# Antibody Fv variants against a Lentilactobacillus HicB-like antitoxin

The binder covers a surface of β-strands, neighbouring loops and one helix face on a HicB-like antitoxin domain-containing protein from Lentilactobacillus. The strands present an arginine and a tryptophan, while the loops and helix mix charged side chains with isoleucines.

Target sequence: MVKENARKLTYPIILHHEEIGYSVEIPDIDGAWTRGITKEEALNKAKNIIGTALIDQSKCPKPTPLKDIILSSNNGDAKTTVTVDMDYYQQLMSGKATRRKNA

Starting Fv: VH: QVQLVQSGAEVKKPGSSVKVSCKASGYTFRDFDIEWVRQAPGQGLEWMGIIFISMDETDYNQRFKGRVTITADESTSTAYMELSSLRSEDTAVYYCARENKYLGAAFDLWGQGTLVTVSS VL: DIVMTQTPLSLSVTPGQPASISCRSSQSLVVSKGKNALHWYLQKPGQSPQLLIYEVSKRASGVPDRFSGSGSGTDFTLKISRVEAEDVGVYYCMQTRGFRNTFGQGTKLEIK

Backbone model:
């Protein structure tokens, strides 16, 4: 659901369960990745990475459809989408806002 | 300016505790996690633990087995590391560092270090 | 824990000559396609460590282009194309693939 509402973008991610915490791959953002001690934190960090990477882009990468994401093994990996509020990241980078807990 | 400023050097006796502070400025404190690393004289870097600021959660190097406690105070943008039951081999420079999620979790910002000397 | 092994542990270089430092990990550091969680630091005498290279090959802000990094999986290399006097110090690799981050033993670089 890309660009129907101005300033919100949705991308697929791959969530890996780790020995402690979680890691997240973001295939459409040049294989960007992050990690968090909880699932919620890892997903929030992934949204921050997407927002920061795309803030100055006039054209954003086309999201890979979730169905086209193939999980490589049966070790508790999952796939989902995250939705990023680009207005928030625009204000953050210009100094007009401070980070929210769950941006 | 973006920085981490640590408390001053300390001289301690064996069996006591030390609490080192690490004050962040110039960036949004809860947006990044804080890690603690120590370095004994003439030795390499040893990871001690991490505090996940936004989650108020910690994880520690098992080598310290209950002797280390890491906390943070968001209202003062300050992290703390407390090491208890000090021994002479705990003599080291203690660093705090910011883990930067935008740089692959690299430690992009380091405090100046706090020398803790444990001697009888 | 992921064990990080650096070689050599010490090297002495004539100014203007290249230097190369190897770092090997006990487990793969791959975190995403084309991404490895391996970073390099320099600790100059009397200073805190400073980030040189992150994610194998990306130079941190202000790091001269004579520093380069390469590798993938378990084998990584830091290269200095022309060593200068200001490059003296101890170089560490560090992994962030696991939350319990670990460092190599360090490589002391000296000028002949």
């Amino acid at each position: 659901m890309v660009k129907e509402n101005a300033r919100k973008l949705t991308y697929p991610i791959i969530l890996h369960h780790e020995e402690i915490g979680y890691s997240v791959e973001i295939p459409d953002i040049d294989g960007a990745w992050t990690r968090g001690i909880t699932k919620e934190e890892a997903l929030n960090k992934a949204k921050n990475i997407i927002g920061t990477a795309l803030i100055d882009q006039s054209k954003c990468p086309k999201p890979t459809p979730l169905k086209d994401i193939i999980l490589s093994s049966n070790n508790g990996d999952a796939k989902t989408t995250v939705t990023v509020d680009m207005d928030y990241y625009q204000q953050l980078m210009s100094g007009k806002a401070t980070r929210r807990k769950n941006a | 300016q973006v920085q981490l400023v640590q408390s001053g050097a300390e001289v301690k006796k064996p069996g006591s505790s030390v609490k080192v502070s690490c004050k962040a400025s110039g960036y949004t404190f809860r947006d990044f996690d804080i890690e603690w690393v120590r370095q004994a004289p003439g030795q390499g870097l040893e990871w001690m633990g991490i505090i996940f600021i936004s989650m108020d959660e910690t994880d520690y190097n098992q080598r310290f087995k209950g002797r280390v406690t890491i906390t943070a105070d968001e209202s003062t943008s300050t992290a703390y590391m407390e090491l208890s039951s000090l021994r002479s081999e705990d003599t080291a420079v203690y660093y705090c560092a910011r883990e930067n999620k935008y740089l692959g979790a690299a430690f992009d910002l380091w405090g100046q270090g706090t020398l803790v000397t444990v001697s009888s | 824990d992921i064990v990080m092994t650096q070689t050599p542990l010490s090297l002495s270089v004539t100014p203007g000559q290249p230097a190369s430092i190897s770092c090997r990990s006990s487990q793969s550091l791959v975190v995403s396609k084309g991404k490895n969680a391996l970073h390099w630091y320099l600790q100059k005498p009397g200073q805190s460590p400073q980030l040189l290279i992150y994610e194998v090959s990306k130079r941190a802000s202000g790091v001269p282009d004579r520093f380069s990094g390469s590798g993938s999986g378990t084998d990584f290399t830091l290269k200095i194309s022309r060593v200068e006097a200001e490059d003296v110090g101890v170089y560490y690799c560090m992994q962030t693939r696991g939350f319990r981050n670990t460092f190599g033993q360090g490589t002391k670089l000296e000028i002949k």

Binder residues carry H: for the heavy chain or L: for the light chain, numbered sequentially along each; target residues have no prefix. All structures and outcomes are computed predictions of the interface, untested by experiment. Each step modifies the template, the best design so far, and is compared with it.

## Step 1: H:E99Q

H:E99Q in CDR-H3 is predicted to be strongly deleterious. The glutamate forms a salt bridge with R35, and the variant has no reliable binding pose. Glutamine is similar in size, which suggests that the charge matters.

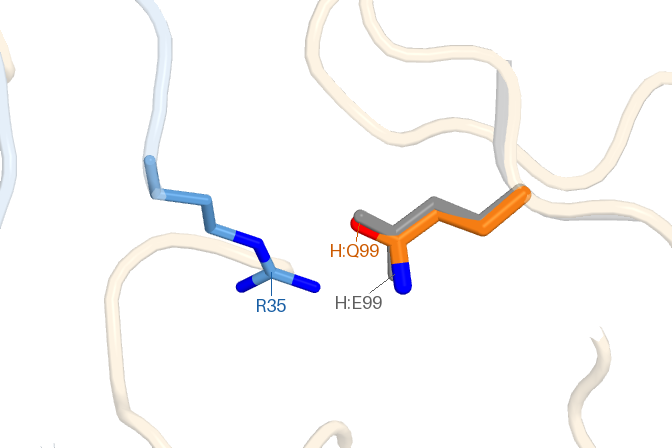
H:E99Q overlaid on the template pose near R35, with the old side chain gray, the new one orange and target residues blue. In every panel, a dashed line is a polar contact in that particular model; the text counts only contacts that most of the models share.

## Step 2: L:F99R

L:F99R in CDR-L3 ranks far worse. Phenylalanine lies against I20, G21, R35 and G36, whereas the variant cannot be placed with confidence. A positive charge probably suits neither nonpolar I20 nor cationic R35.

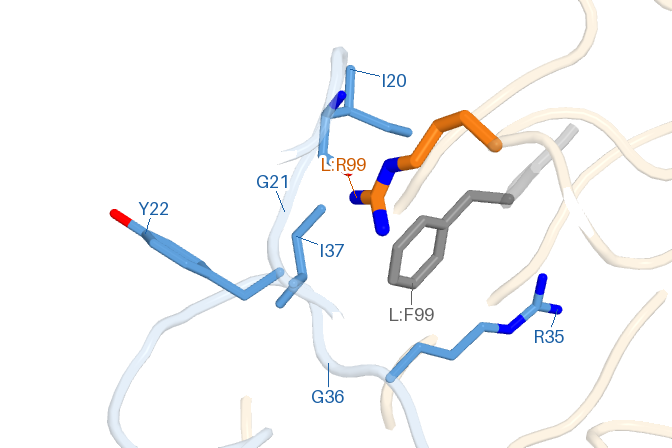
L:F99R overlaid on the template pose near I20, R35 and G36.

## Step 3: H:S54N

H:S54N in CDR-H2 is far inferior by the score. Serine only grazes E41, yet asparagine leaves the docking uncertain. So slight a contact does not explain the loss.

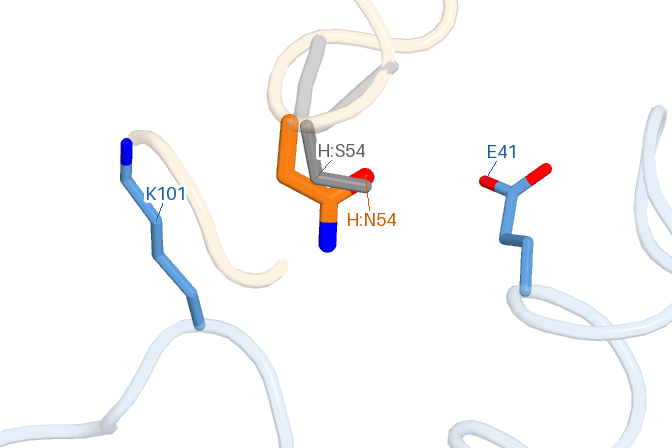
H:S54N overlaid on the template pose near E41 and K101.

## Step 4: L:R97Y

L:R97Y in CDR-L3 ranks much worse. Arginine pairs with E18, and no dependable pose emerges with tyrosine. Loss of that salt bridge is the likely cause.

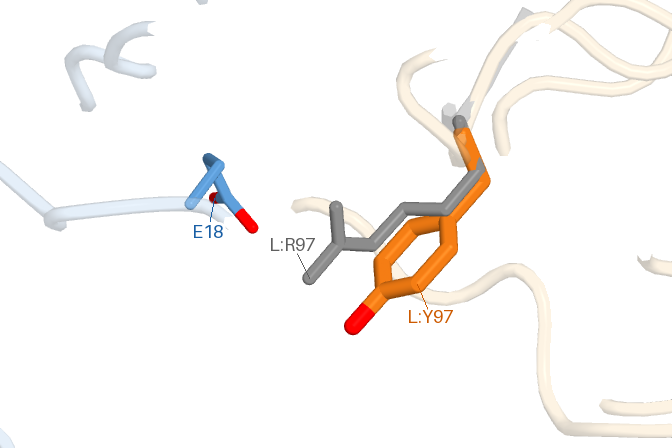
L:R97Y overlaid on the template pose near E18.

## Step 5: H:R30F

H:R30F in CDR-H1 is predicted to be highly deleterious. Arginine rests against target K101 despite their like charges. Removing the repulsion might seem helpful, but the modelled complex becomes unreliable, for reasons the contacts leave unclear.

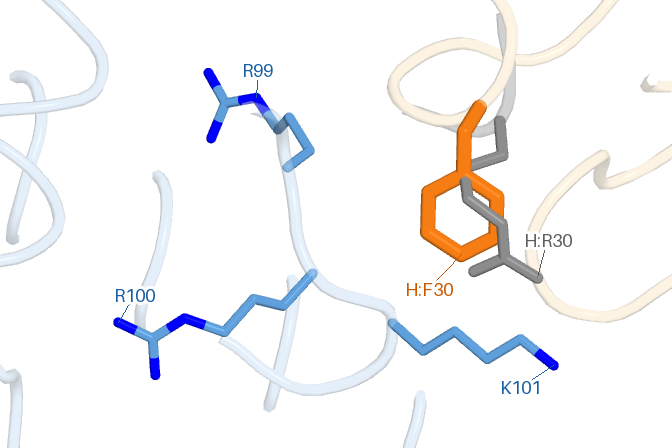
H:R30F overlaid on the template pose near target R99, R100 and K101.

## Step 6: L:G98K

L:G98K in CDR-L3 ranks far better and becomes the template. Glycine makes a backbone hydrogen bond to R35, which lysine hardly contacts. Elsewhere, H:F52 gains packing with E41, and L:K35 with G31 and A32, while L:A37 and L:E55 lose W33. The lysine's own contacts do not explain the gain; replacing flexible glycine may steady the loop.

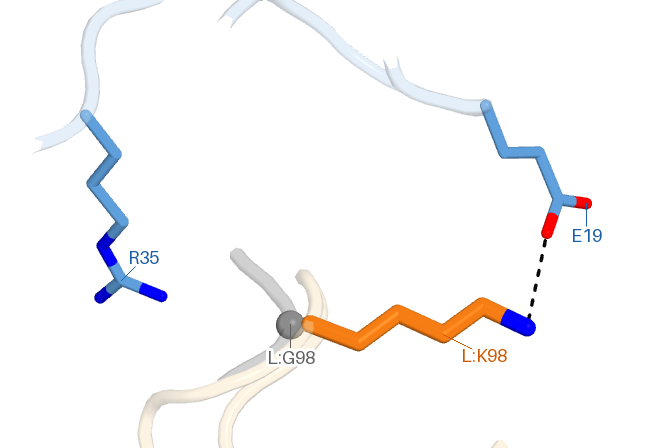
L:G98K with E19 and R35.

## Step 7: H:D33N

H:D33N in CDR-H1 is inferior by the score. Aspartate sits near like-charged E41 and forms a salt bridge with K45; asparagine scarcely reaches either. The lost bridge apparently outweighs the relieved repulsion, even though H:E99 picks up K45.

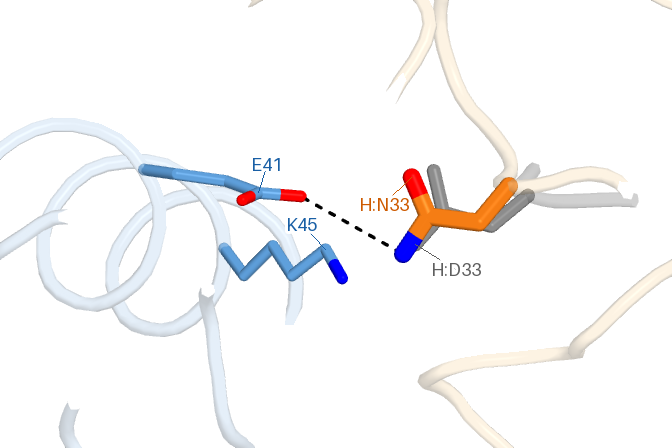
H:D33N with E41 and K45.

## Step 8: H:R30E, H:E35D and L:S32K

Together, H:R30E and H:E35D in CDR-H1 and L:S32K in CDR-L1 rank worse. H:E30 loses a marginal contact with target K101, and the shorter H:D35 loses the salt bridge to R35. L:K32 lies against E25 and G31 without serine's hydrogen bond to the G31 backbone. No single substitution can be blamed.

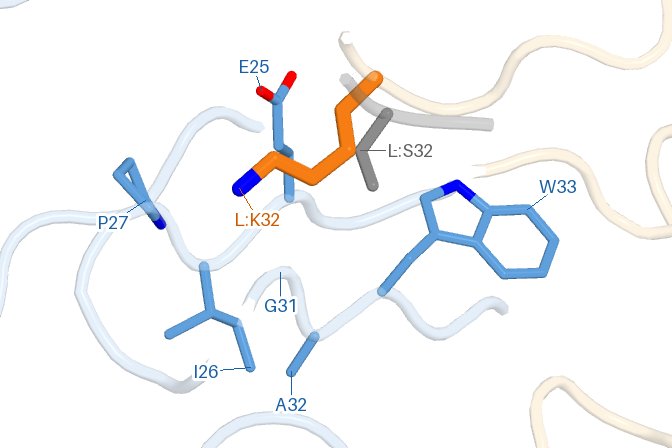
L:S32K with E25, G31 and W33.

## Step 9: H:D31E, H:M55Y and L:V31Y

The combination of H:D31E (CDR-H1), H:M55Y (CDR-H2) and L:V31Y (CDR-L1) is predicted to be deleterious. H:E31 keeps the salt bridge to target R99, and L:Y31 stays against W33. H:Y55 trades T38 packing for hydrogen bonds to N44 and the target K101 backbone. Nearby, H:E57 leaves I37 and approaches like-charged E41, which may offset the new bonds.

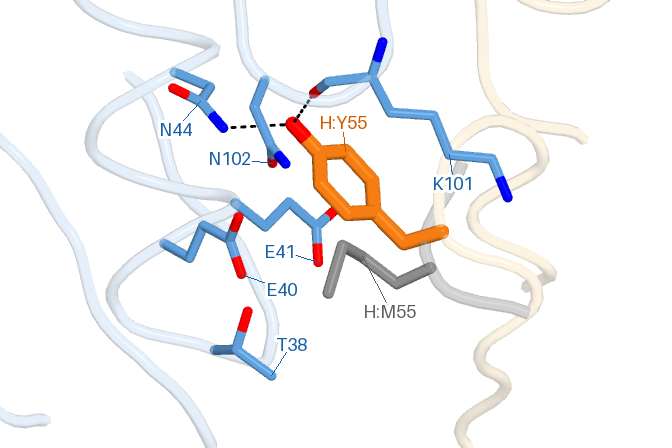
H:M55Y with T38, E41, N44 and K101.

## Step 10: H:D33N, H:E57K and L:N101S

H:D33N with H:E57K (CDR-H2) and L:N101S (CDR-L3) is predicted to be neutral, so the template stays. H:N33 gives up the K45 salt bridge and L:S101 the hydrogen bond to R35, while H:K57 retains I37 packing. Restored contacts with W33 and a backbone hydrogen bond from L:K98 to R35 may compensate.

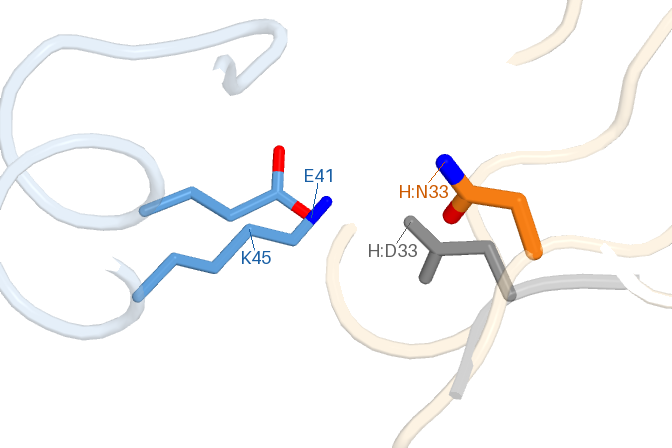
H:D33N with E41 and K45.

## Step 11: H:F52I, L:V31L and L:F99N

H:F52I in CDR-H2, combined with L:V31L and L:F99N, ranks far worse. In the template, H:F52 covers I37 and E41, L:V31 meets W33, and L:F99 meets I20 and R35. The variant has no trustworthy pose. Reduced nonpolar packing is a plausible cause, but the three effects cannot be separated.

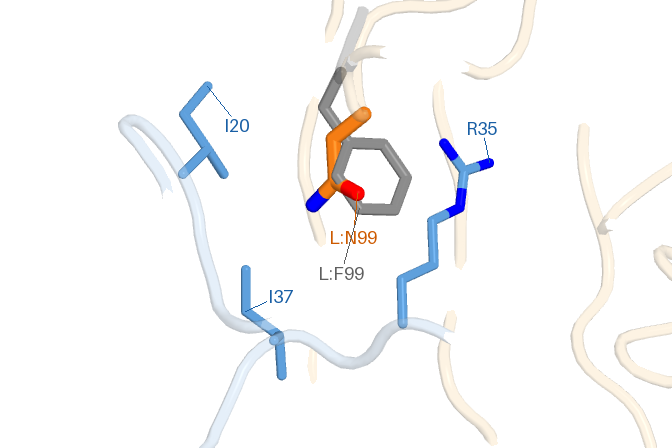
L:F99N overlaid on the template pose near I20, R35 and I37.

## Step 12: H:A105Y

H:A105Y in CDR-H3 is far inferior by the score. Alanine just brushes R35; tyrosine presses against W33, T34, R35 and K45 and hydrogen-bonds to the R35 backbone. Meanwhile, L:K35 loses its salt bridge to D30. Despite its extra contacts, the large ring may crowd the interface.

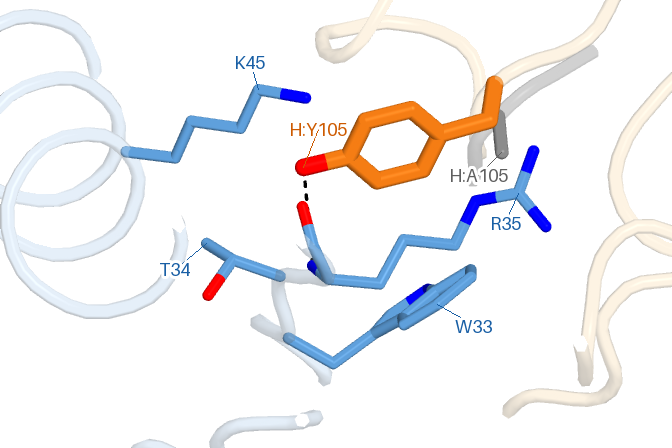
H:A105Y with W33, T34, R35 and K45.

## Step 13: H:M55E

H:M55E ranks about the same and is not carried forward. Methionine contacts T38 and E41, while glutamate stays against E41 despite the shared charge. This CDR-H2 position seems to tolerate an acid.

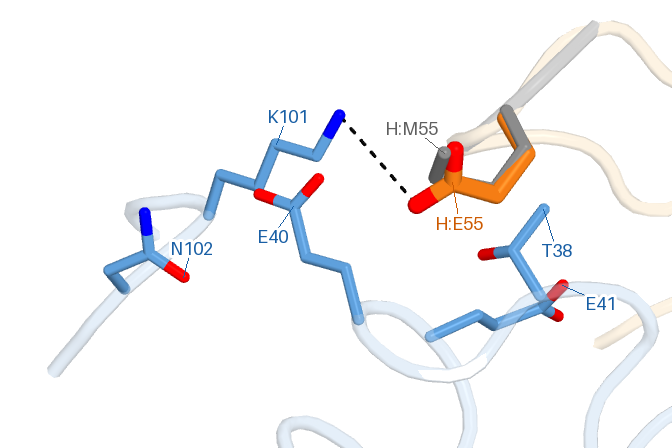
H:M55E with T38, E40 and E41.

## Step 14: L:F99I

L:F99I is predicted to be beneficial and joins the template. Isoleucine preserves packing with I20 and R35. Around it, H:F52 reaches G36, H:A105 settles against R35, and L:K98 forms a backbone hydrogen bond to R35. A smaller side chain that remains hydrophobic may let the loops fit more closely.

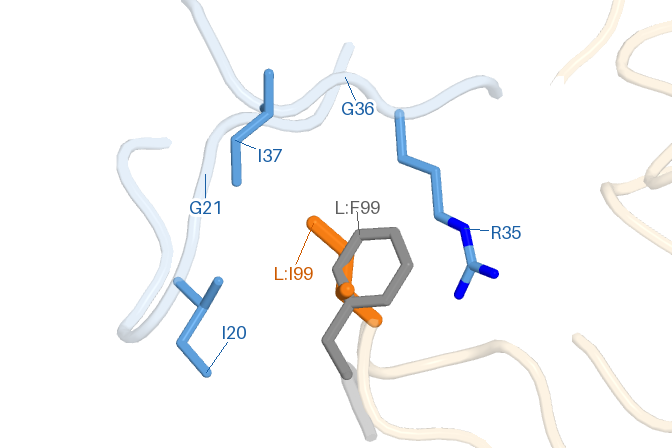
L:F99I with I20, R35 and G36.

## Step 15: H:D31S, H:G104E and L:R100E

H:D31S with H:G104E (CDR-H3) and L:R100E (CDR-L3) ranks much worse. H:S31 loses the salt bridge to target R99. H:E104, like glycine, only skims W33, and L:E100 keeps contact with I20. The lost bridge and the added negative charge facing a partly acidic surface could both contribute.

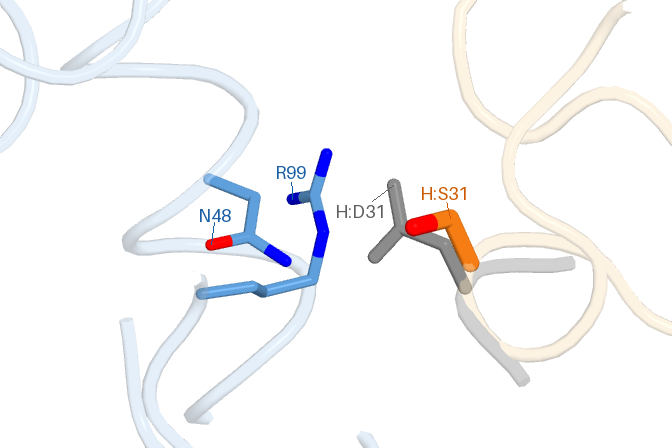
H:D31S with N48 and R99.

## Step 16: H:F52S, H:Y102G and H:A105G

H:F52S with the CDR-H3 substitutions H:Y102G and H:A105G is predicted to be strongly deleterious. H:S52 exchanges packing with G36, I37 and E41 for a hydrogen bond to E41. H:G102 loses the tyrosine's hold on helix residues N48, I49 and T52, and H:G105 retains little contact with R35. The combined loss of packing probably accounts for the drop.

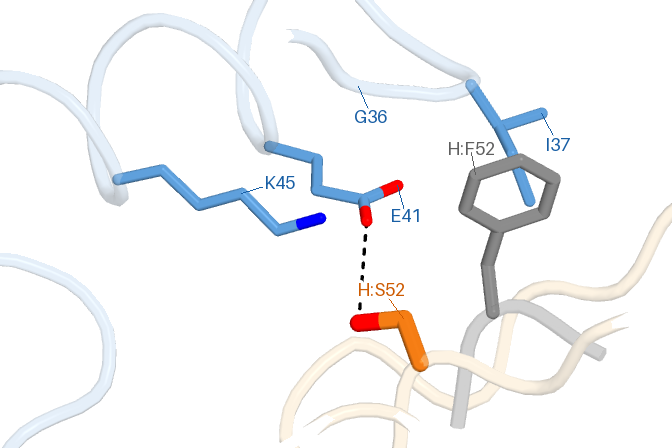
H:F52S with G36, I37, E41 and K45.

## Step 17: H:F52S, H:M55E and H:K101Y

The variant with H:F52S, H:M55E and H:K101Y (CDR-H3) is superior by the score and becomes the template. H:S52 again hydrogen-bonds to E41, and H:E55 leaves I37 but hydrogen-bonds to T38. H:Y101 keeps lysine's packing with K45 and N48, adding I49 and a hydrogen bond to N48. H:E99 also gains a salt bridge to K45. Removing a positive charge beside K45 may help, although H:K101Y is not tested alone.

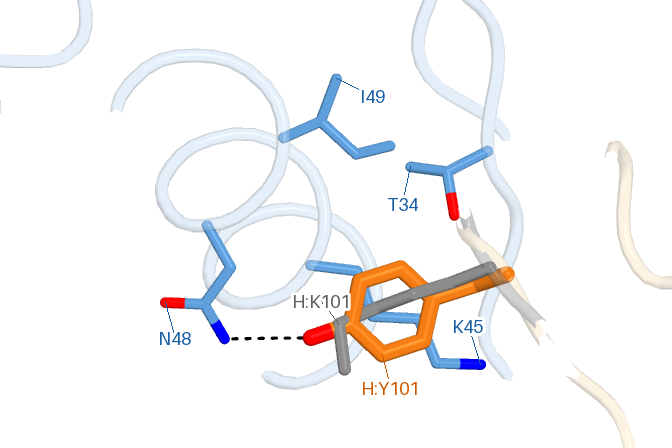
H:K101Y with T34, K45, N48 and I49.

## The resulting design

The best design carries L:G98K, L:F99I, H:F52S, H:M55E and H:K101Y. It ranks far better than the start, and its interface is predicted with confidence.

Final Fv: VH: QVQLVQSGAEVKKPGSSVKVSCKASGYTFRDFDIEWVRQAPGQGLEWMGIISISEDETDYNQRFKGRVTITADESTSTAYMELSSLRSEDTAVYYCARENYYLGAAFDLWGQGTLVTVSS VL: DIVMTQTPLSLSVTPGQPASISCRSSQSLVVSKGKNALHWYLQKPGQSPQLLIYEVSKRASGVPDRFSGSGSGTDFTLKISRVEAEDVGVYYCMQTRKIRNTFGQGTKLEIK

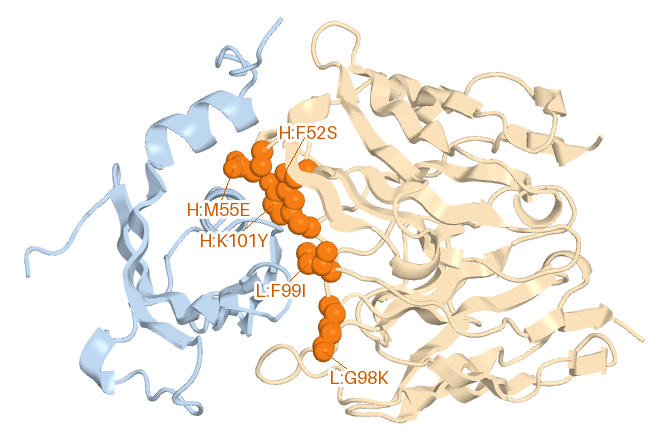
The final complex, with the target pale blue, the binder pale orange and side chains that differ from the start as orange spheres.

## What the target wants from a binder

The predictions favor acids facing the target's R35 and K45: glutamates at H:35 and H:99, and aspartate at H:33. Acidic loop residues take basic partners, with L:R97 at E18 and L:K35 at D30. In CDR-L3, lysine is preferred to glycine at L:98, and L:99 does best with a hydrophobic side chain against I20 and R35, isoleucine ahead of phenylalanine.

In the best model, tyrosines at H:101 and H:102 cover the helix around N48 and I49, while H:S52 and H:E55 hydrogen-bond to E41 and T38. Support for these four comes from combined substitutions and is less direct.

The predictions disfavor neutralizing H:E99, tyrosine at L:97, arginine at L:99 and a bulky ring in place of H:A105. H:S54N and H:R30F are also costly, a reminder that marginal or unfavorable-looking contacts do not make a position safe to change.